# Substitutions in a minibinder against Josephin-2

The target was Josephin-2 from Lophotrochozoa.

Target sequence: MKNRVETESANGGVQIYHERQEKELCAIHAMNNLFQRKAFVQKDIDKLCYQLSPSTFFNPHRSMFGTGNYDVNVIMAAMESQGHEVIWFDKRRNTDELQLENIEGFILNIPSDYKLGGLIPLSFNRKHWVAIRKIVDTYYNLDSKLKSPDSLGDSRKVLHYLQTQLLEKERELLIIVKPEIHKDGSWKRAT

Starting binder sequence: MSERERKLVRKFFELLEEAERRGDTIFERALRQVLELMEEDPEHQPDLAERFMRLAFGDYERLLR

Co-folded model of the target and the binder:
Amino acid sequence: MKNRVETESANGGVQIYHERQEKELCAIHAMNNLFQRKAFVQKDIDKLCYQLSPSTFFNPHRSMFGTGNYDVNVIMAAMESQGHEVIWFDKRRNTDELQLENIEGFILNIPSDYKLGGLIPLSFNRKHWVAIRKIVDTYYNLDSKLKSPDSLGDSRKVLHYLQTQLLEKERELLIIVKPEIHKDGSWKRAT
Amino acid sequence: MSERERKLVRKFFELLEEAERRGDTIFERALRQVLELMEEDPEHQPDLAERFMRLAFGDYERLLR
């Protein structure tokens, strides 16, 4: 089944690239929505997954310790292929510590309550990846499940939004930065 | 520390050792970010290990057998 890709007009006539998902390929859509272009297709991700396993004995799409999904590893590899690095935010910290001007964007991991059959939330241990970034002067929720991007507002509002999201169980935040910002730690505000 | 908490921390370090041995440099780098947090906050090592394994693997509890 083909995923739909739409360019959406936002407040002030800003063009926003937004991939909508029809199936469980949200990691690819989150990364493309983060980059605001079709940076990856499934073939690229399959290649990265194969390269992440130095042993072909254990199927490159599975963890070396059993069947599982290596989504975060794939995201890290994909970000590096595009000259970016991923930082796992310690959500016990306050998001006010983030230096937004030095951060390219965010990928939020949240529980999926997507229903099989459309009736009730299924307790699959499923993950959903959501891109959040600034476009022009406004932060957007670029969740591939949305019909169109959702405006989150300015820097203060996005930090509050992220803080609120991370108070919920089983939510994690990935911070996307350039390598020099990771190396010198300037993704955090000075203390 | 409970028995479950000890299993979580042990499995985390087994994953790091295995990533090093296999040359899985991206997974090793992810694990080392978590290790840095563990070193800053040793009291929460089991929580950090569990959260990362849940993030990185689907049914991560199989890793605790």

All structures and binding effects below were computed, and none was measured.

## 1. Positions 27, 33 and 55

For F to L at position 27, Q to E at 33 and L to M at 55, the model expected binding to fall sharply. In the parent, the starting binder, F27 lay against target N73, Q33 hydrogen-bonded to the backbone of target V86 and W88, and L55 nestled among target V72, W88, N109, W129 and E172. The mutant had no reliable placement, and the three effects could not be separated.

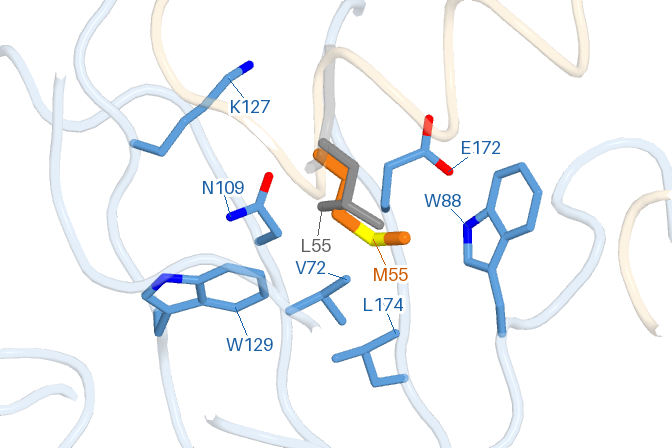
L to M at binder position 55 near target V72, W88 and W129, with the old side chain gray, the new one orange and target residues blue. Dashes in these pictures mark polar contacts in a single prediction; the discussion ignores those that don't recur across predictions.

## 2. Positions 22, 27 and 55

R to E at position 22, F to L at 27 and L to I at 55 were together likely beneficial for binding. Position 22, on helix 1, traded contact with target F58 for a hydrogen bond to target S55, while L27 only grazed the target. On helix 3, I55 gave up target W129, and its backbone hydrogen bond moved from target K127 to V72. Binder I26 and A56 gained contacts with target N73. Helix 3 may have seated better, though no substitution could be credited alone. This mutant became the parent.

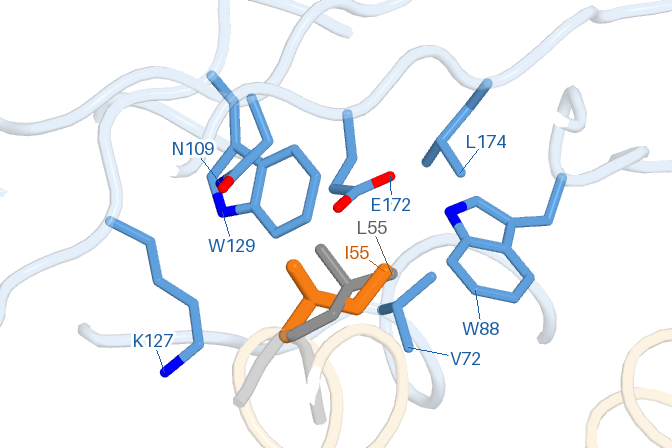
L to I at binder position 55 near target V72, W88, N109 and E172.

## 3. Positions 24, 52 and 63

With D to A at position 24, F to W at 52 and L to H at 63, predicted binding trailed the parent's. W52 still touched target V72 and W88, but A24 lost the salt bridge to target R62, and H63 let go of target H61. The new contacts with target N73 also vanished. Any of these losses could have contributed.

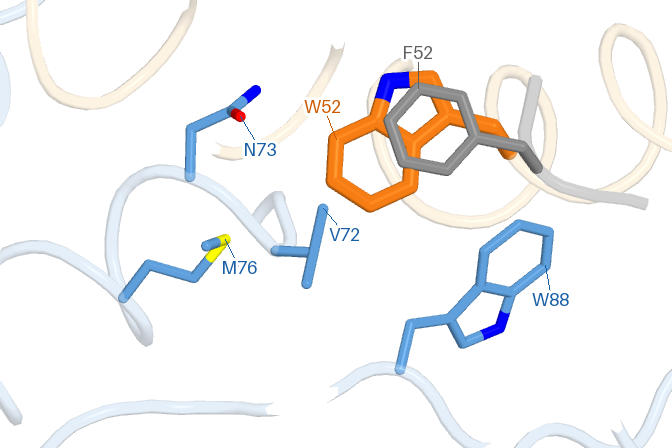
F to W at binder position 52 near target V72 and W88.

## 4. Positions 15, 27 and 33

L to S at position 15, L to F at 27 and Q to M at 33 left a much weaker predicted binder, with no dependable pose. L15 and L27 had scarcely met the target. Methionine could not reproduce the hydrogen bonding of Q33, a plausible but unisolated cause.

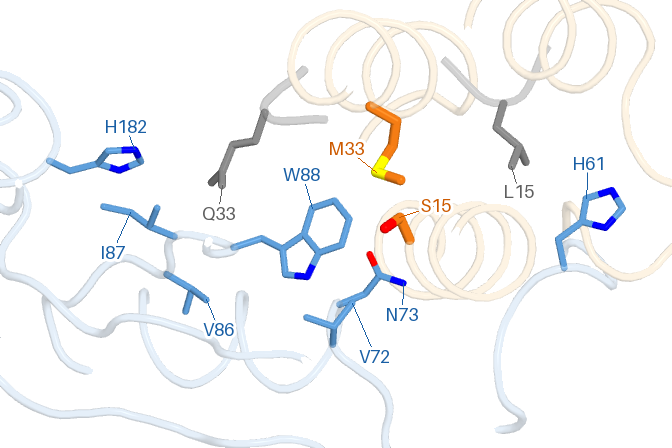
Q to M at binder position 33 and L to S at 15, overlaid on the parent's pose, with target H61, V86 and W88.

## 5. Position 41

For D to F at position 41, the model expected binding to rise. This loop residue lost its salt bridge to target R92 but still lay against it, and binder H44 and D47 added a hydrogen bond and a salt bridge to that arginine. Aromatic rings pair well with arginine's flat, charged group, so F41 may have positioned R92 for these partners. Although I55 lost touch with target W88, this mutant became the parent.

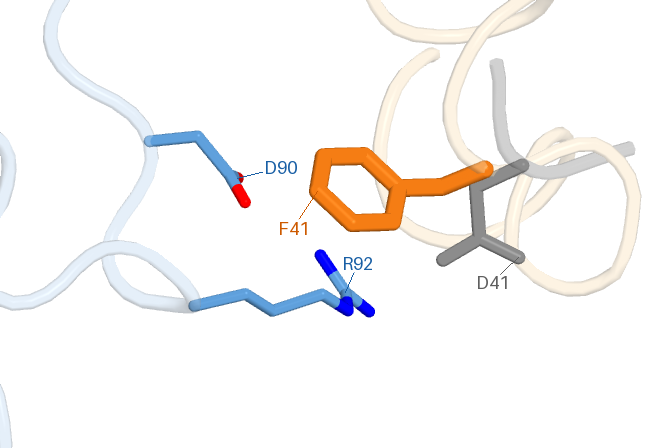
D to F at binder position 41 beside target D90 and R92.

## 6. Positions 57, 59 and 63

F to R at position 57, D to L at 59 and L to A at 63 were likely very detrimental to binding. Binder F57 had rested on target H61 and R62, and L63 on target H61, while D59 made only glancing contact. No credible pose emerged, perhaps because two hydrophobic contacts were removed at once.

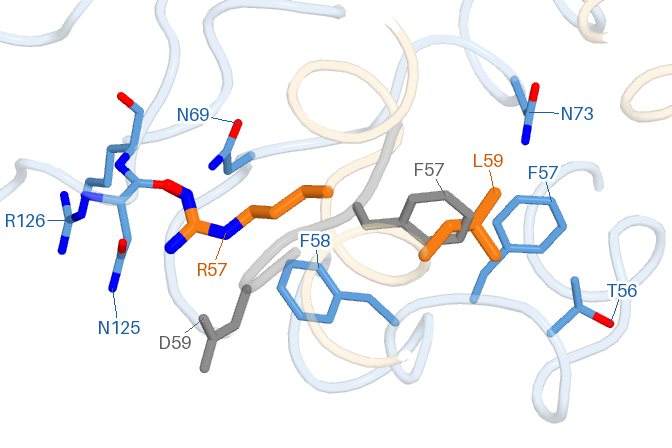
F to R at binder position 57 and D to L at 59 near target F58, N73 and N125.

## 7. Position 33

With Q to K at position 33, predicted binding fell far behind the parent's, and the placement became uncertain. Glutamine's amide can both donate and accept hydrogen bonds, which probably suited the backbone of the target strand at V86 and W88. Lysine's amine can only donate.

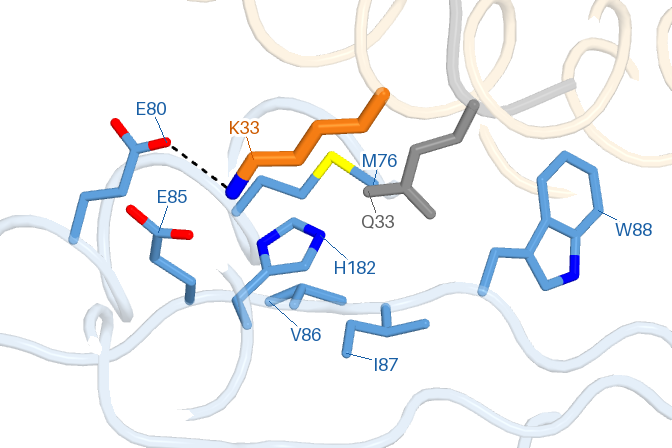
Q to K at binder position 33 near target V86, I87 and W88.

## 8. Positions 29, 34 and 55

R to M at position 29, V to Y at 34 and I to W at 55 left a far weaker predicted binder that the model could not place reliably. Methionine could not keep the salt bridge to target E80. The large rings may also have crowded the sites where V34 met target W88 and I55 met target V72.

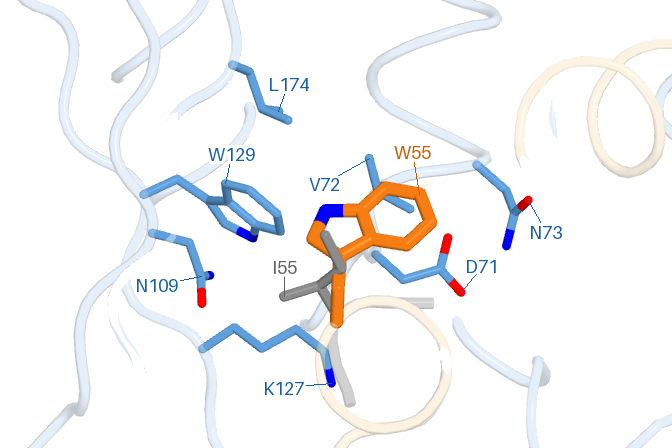
I to W at binder position 55, overlaid on the parent's pose, near target V72, N109 and W129.

## 9. Position 62

For R to K at position 62, the model expected binding to hold. This helix 4 residue stopped touching target H61, and binder D24 and F57 lost target R62, while F57 picked up target P60. These contacts appeared dispensable or replaceable. The parent was retained.

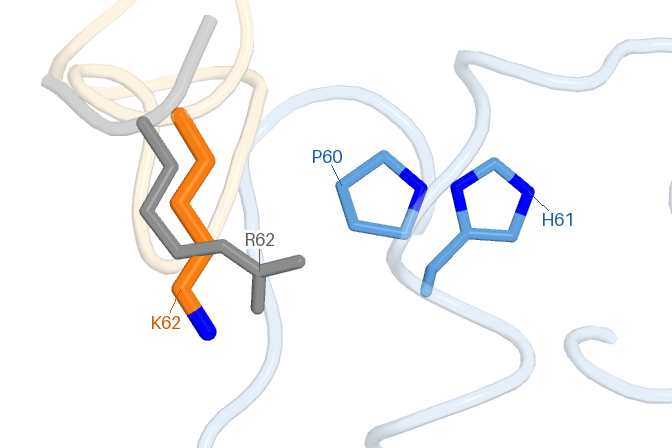
R to K at binder position 62 near target P60 and H61.

## 10. Position 40

E to R at position 40 was likely highly detrimental to binding. The salt bridge from helix 2 to target R93 gave way to two neighboring positive charges, and binder R51 lost its bridge to target D90. Repulsion in this arginine-rich target loop was the probable cause.

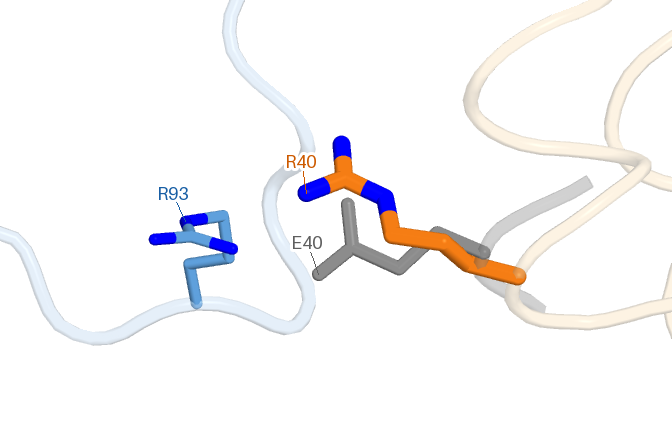
E to R at binder position 40 beside target R93.

## 11. Position 29

With R to F at position 29, predicted binding trailed the parent's by a wide margin. The ring found target H182, but the salt bridge to target E80 was gone, as were contacts from binder G58 and R62 to target H61. Ring packing apparently could not replace the charge pair.

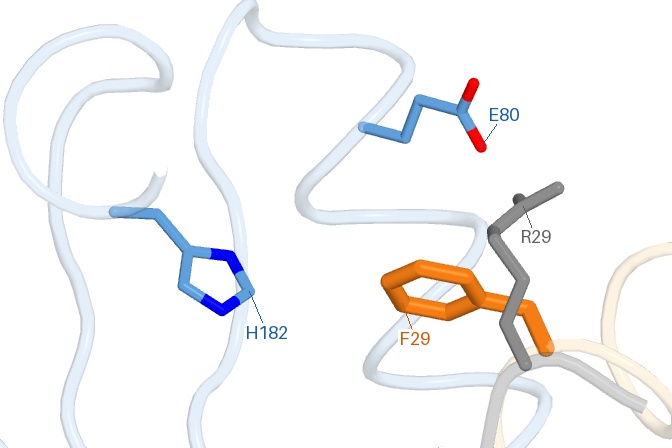
R to F at binder position 29 near target E80 and H182.

## 12. Position 52

F to K at position 52 left a much weaker predicted binder without a trustworthy pose. On helix 3, F52 had been one of several hydrophobic residues around target W88. Lysine removed the ring and presumably put a charge where little water could reach it.

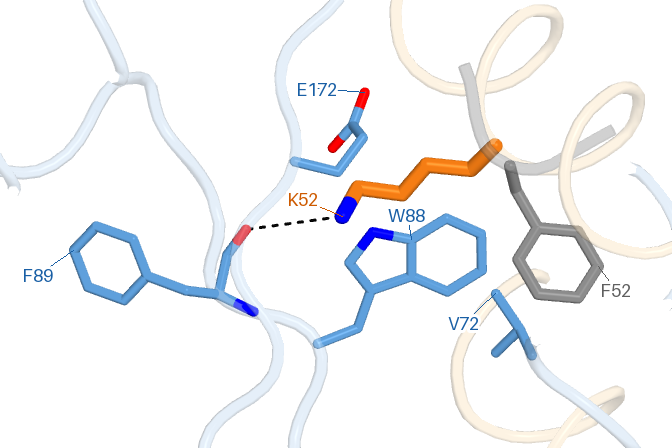
F to K at binder position 52 near target V72 and W88.

## 13. Position 41

For F to V at position 41, the model expected binding to fall steeply and found no convincing pose. Aspartate had engaged target R92 through charge, and phenylalanine through packing. Valine had neither a charge nor a ring, which may explain why it fared poorly.

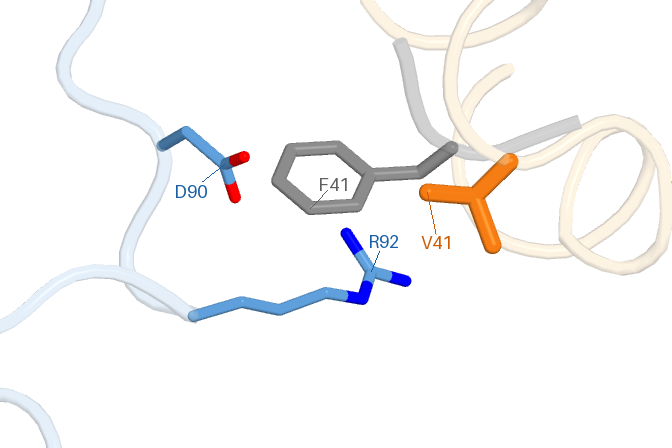
F to V at binder position 41 beside target D90 and R92.

## 14. Position 27

L to D at position 27 was likely severely detrimental to binding, and the pose became unreliable. L27 had only brushed target R62 and N73, so its contacts did not explain the drop. Aspartate is a poor helix former and may have unsettled helix 2, where hydrophobic F and L had both been accommodated.

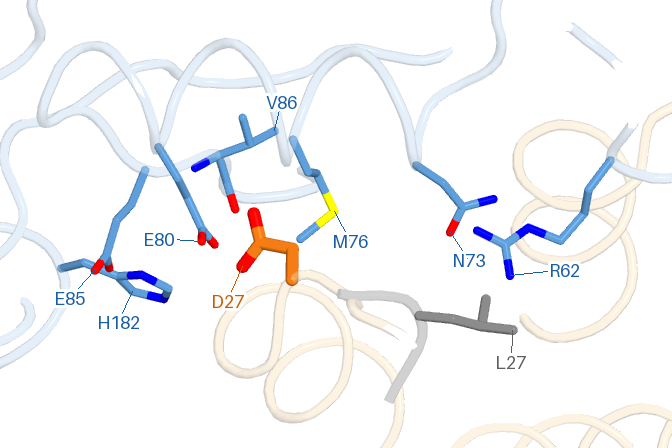
L to D at binder position 27, overlaid on the parent's pose, with target R62, N73 and M76.

## 15. Positions 27, 34 and 62

With L to E at position 27, V to T at 34 and R to Q at 62, predicted binding lagged far behind the parent's, with no settled pose. The mutant again put an acid at 27, added a hydroxyl where V34 had met target W88, and changed a residue that had touched target H61. Their separate effects remained unknown.

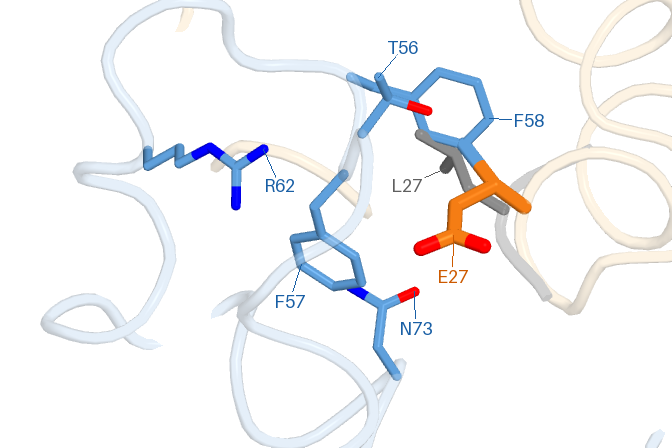
L to E at binder position 27 near target F58, R62 and N73.

## 16. Position 57

F to Q at position 57 left a weaker predicted binder. The ring in this loop had lain against target H61 and R62, whereas glutamine merely skimmed target F58. Binder G58 also lost its backbone hydrogen bond to target H61, suggesting that the ring had helped hold the loop in place.

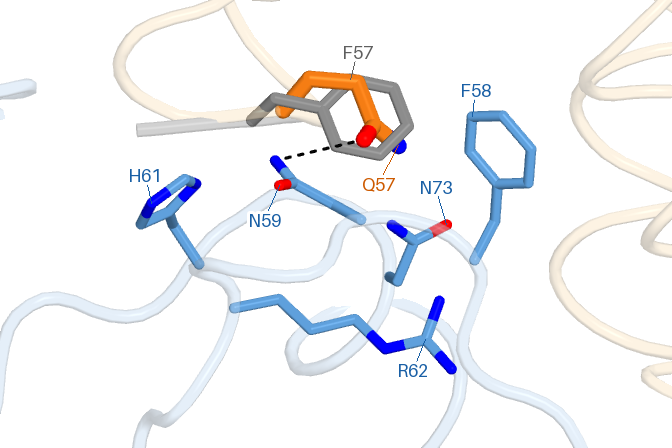
F to Q at binder position 57 near target F58, H61 and R62.

## 17. Position 33

For Q to L at position 33, the model expected binding to drop sharply and offered no reliable pose. Leucine's side chain could not hydrogen-bond to the backbone of target V86 and W88. Every mutant lacking Q33 had fared similarly, pointing to a need for its neutral amide.

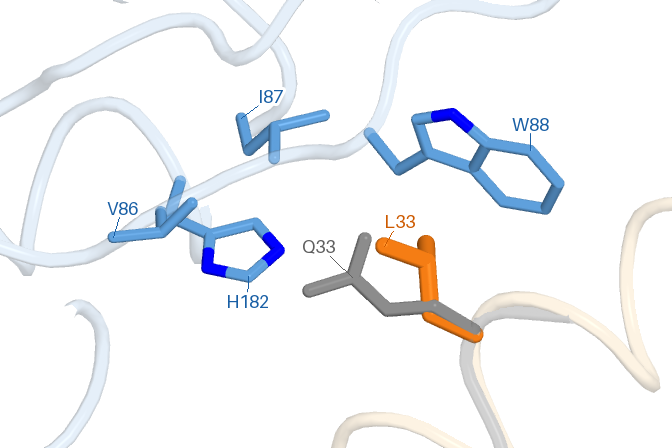
Q to L at binder position 33, overlaid on the parent's pose, near target V86, I87 and W88.

## 18. Position 34

V to M at position 34 was likely detrimental to binding. M34 still touched target W88 and binder I55 regained it, but binder L48 and R51 lost it. The longer side chain seemed to disturb the packing around this tryptophan.

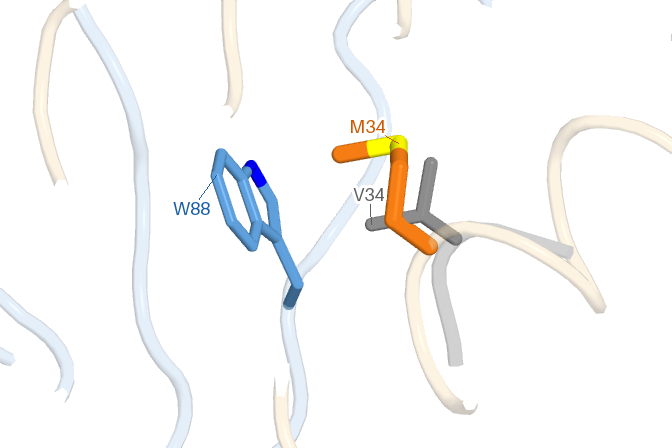
V to M at binder position 34 against target W88.

## The best design and what the target favored

Mutant 5 was the best design, with a confidently modelled interface and stronger predicted binding than the start. It carried R to E at position 22, F to L at 27, D to F at 41 and L to I at 55.

Final binder sequence: MSERERKLVRKFFELLEEAEREGDTILERALRQVLELMEEFPEHQPDLAERFMRIAFGDYERLLR

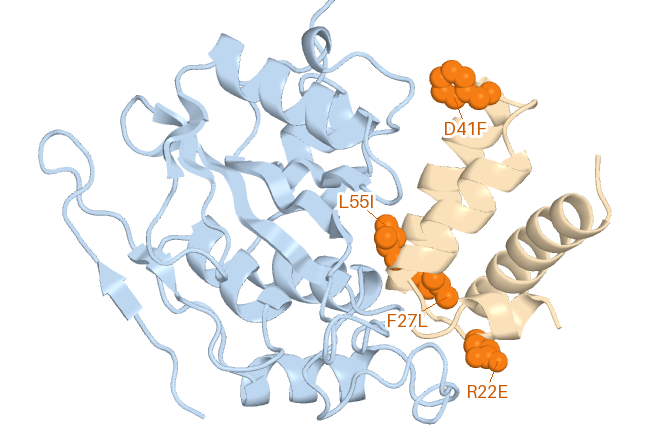
The final complex, with the target pale blue, the binder pale orange and the side chains that differ from the start as orange spheres.

The predictions favored a hydrophobic cluster around target W88, built from binder V34, L37, L48 and F52, with Q33 hydrogen-bonding to the adjacent target backbone. They also favored a positive residue at binder position 29 for target E80, an acid at 40 for target R93, and aromatic rings at 41 for target R92 and at 57 for target H61 and R62. Binder I26 and I55 supplied further hydrophobic contact, though neither was varied alone, and position 62 tolerated lysine.

The predictions argued against replacing Q33, putting a charge at 52 or an acid at 27, lengthening V34, and removing the rings at 41 and 57 or the charge pairs at 29 and 40.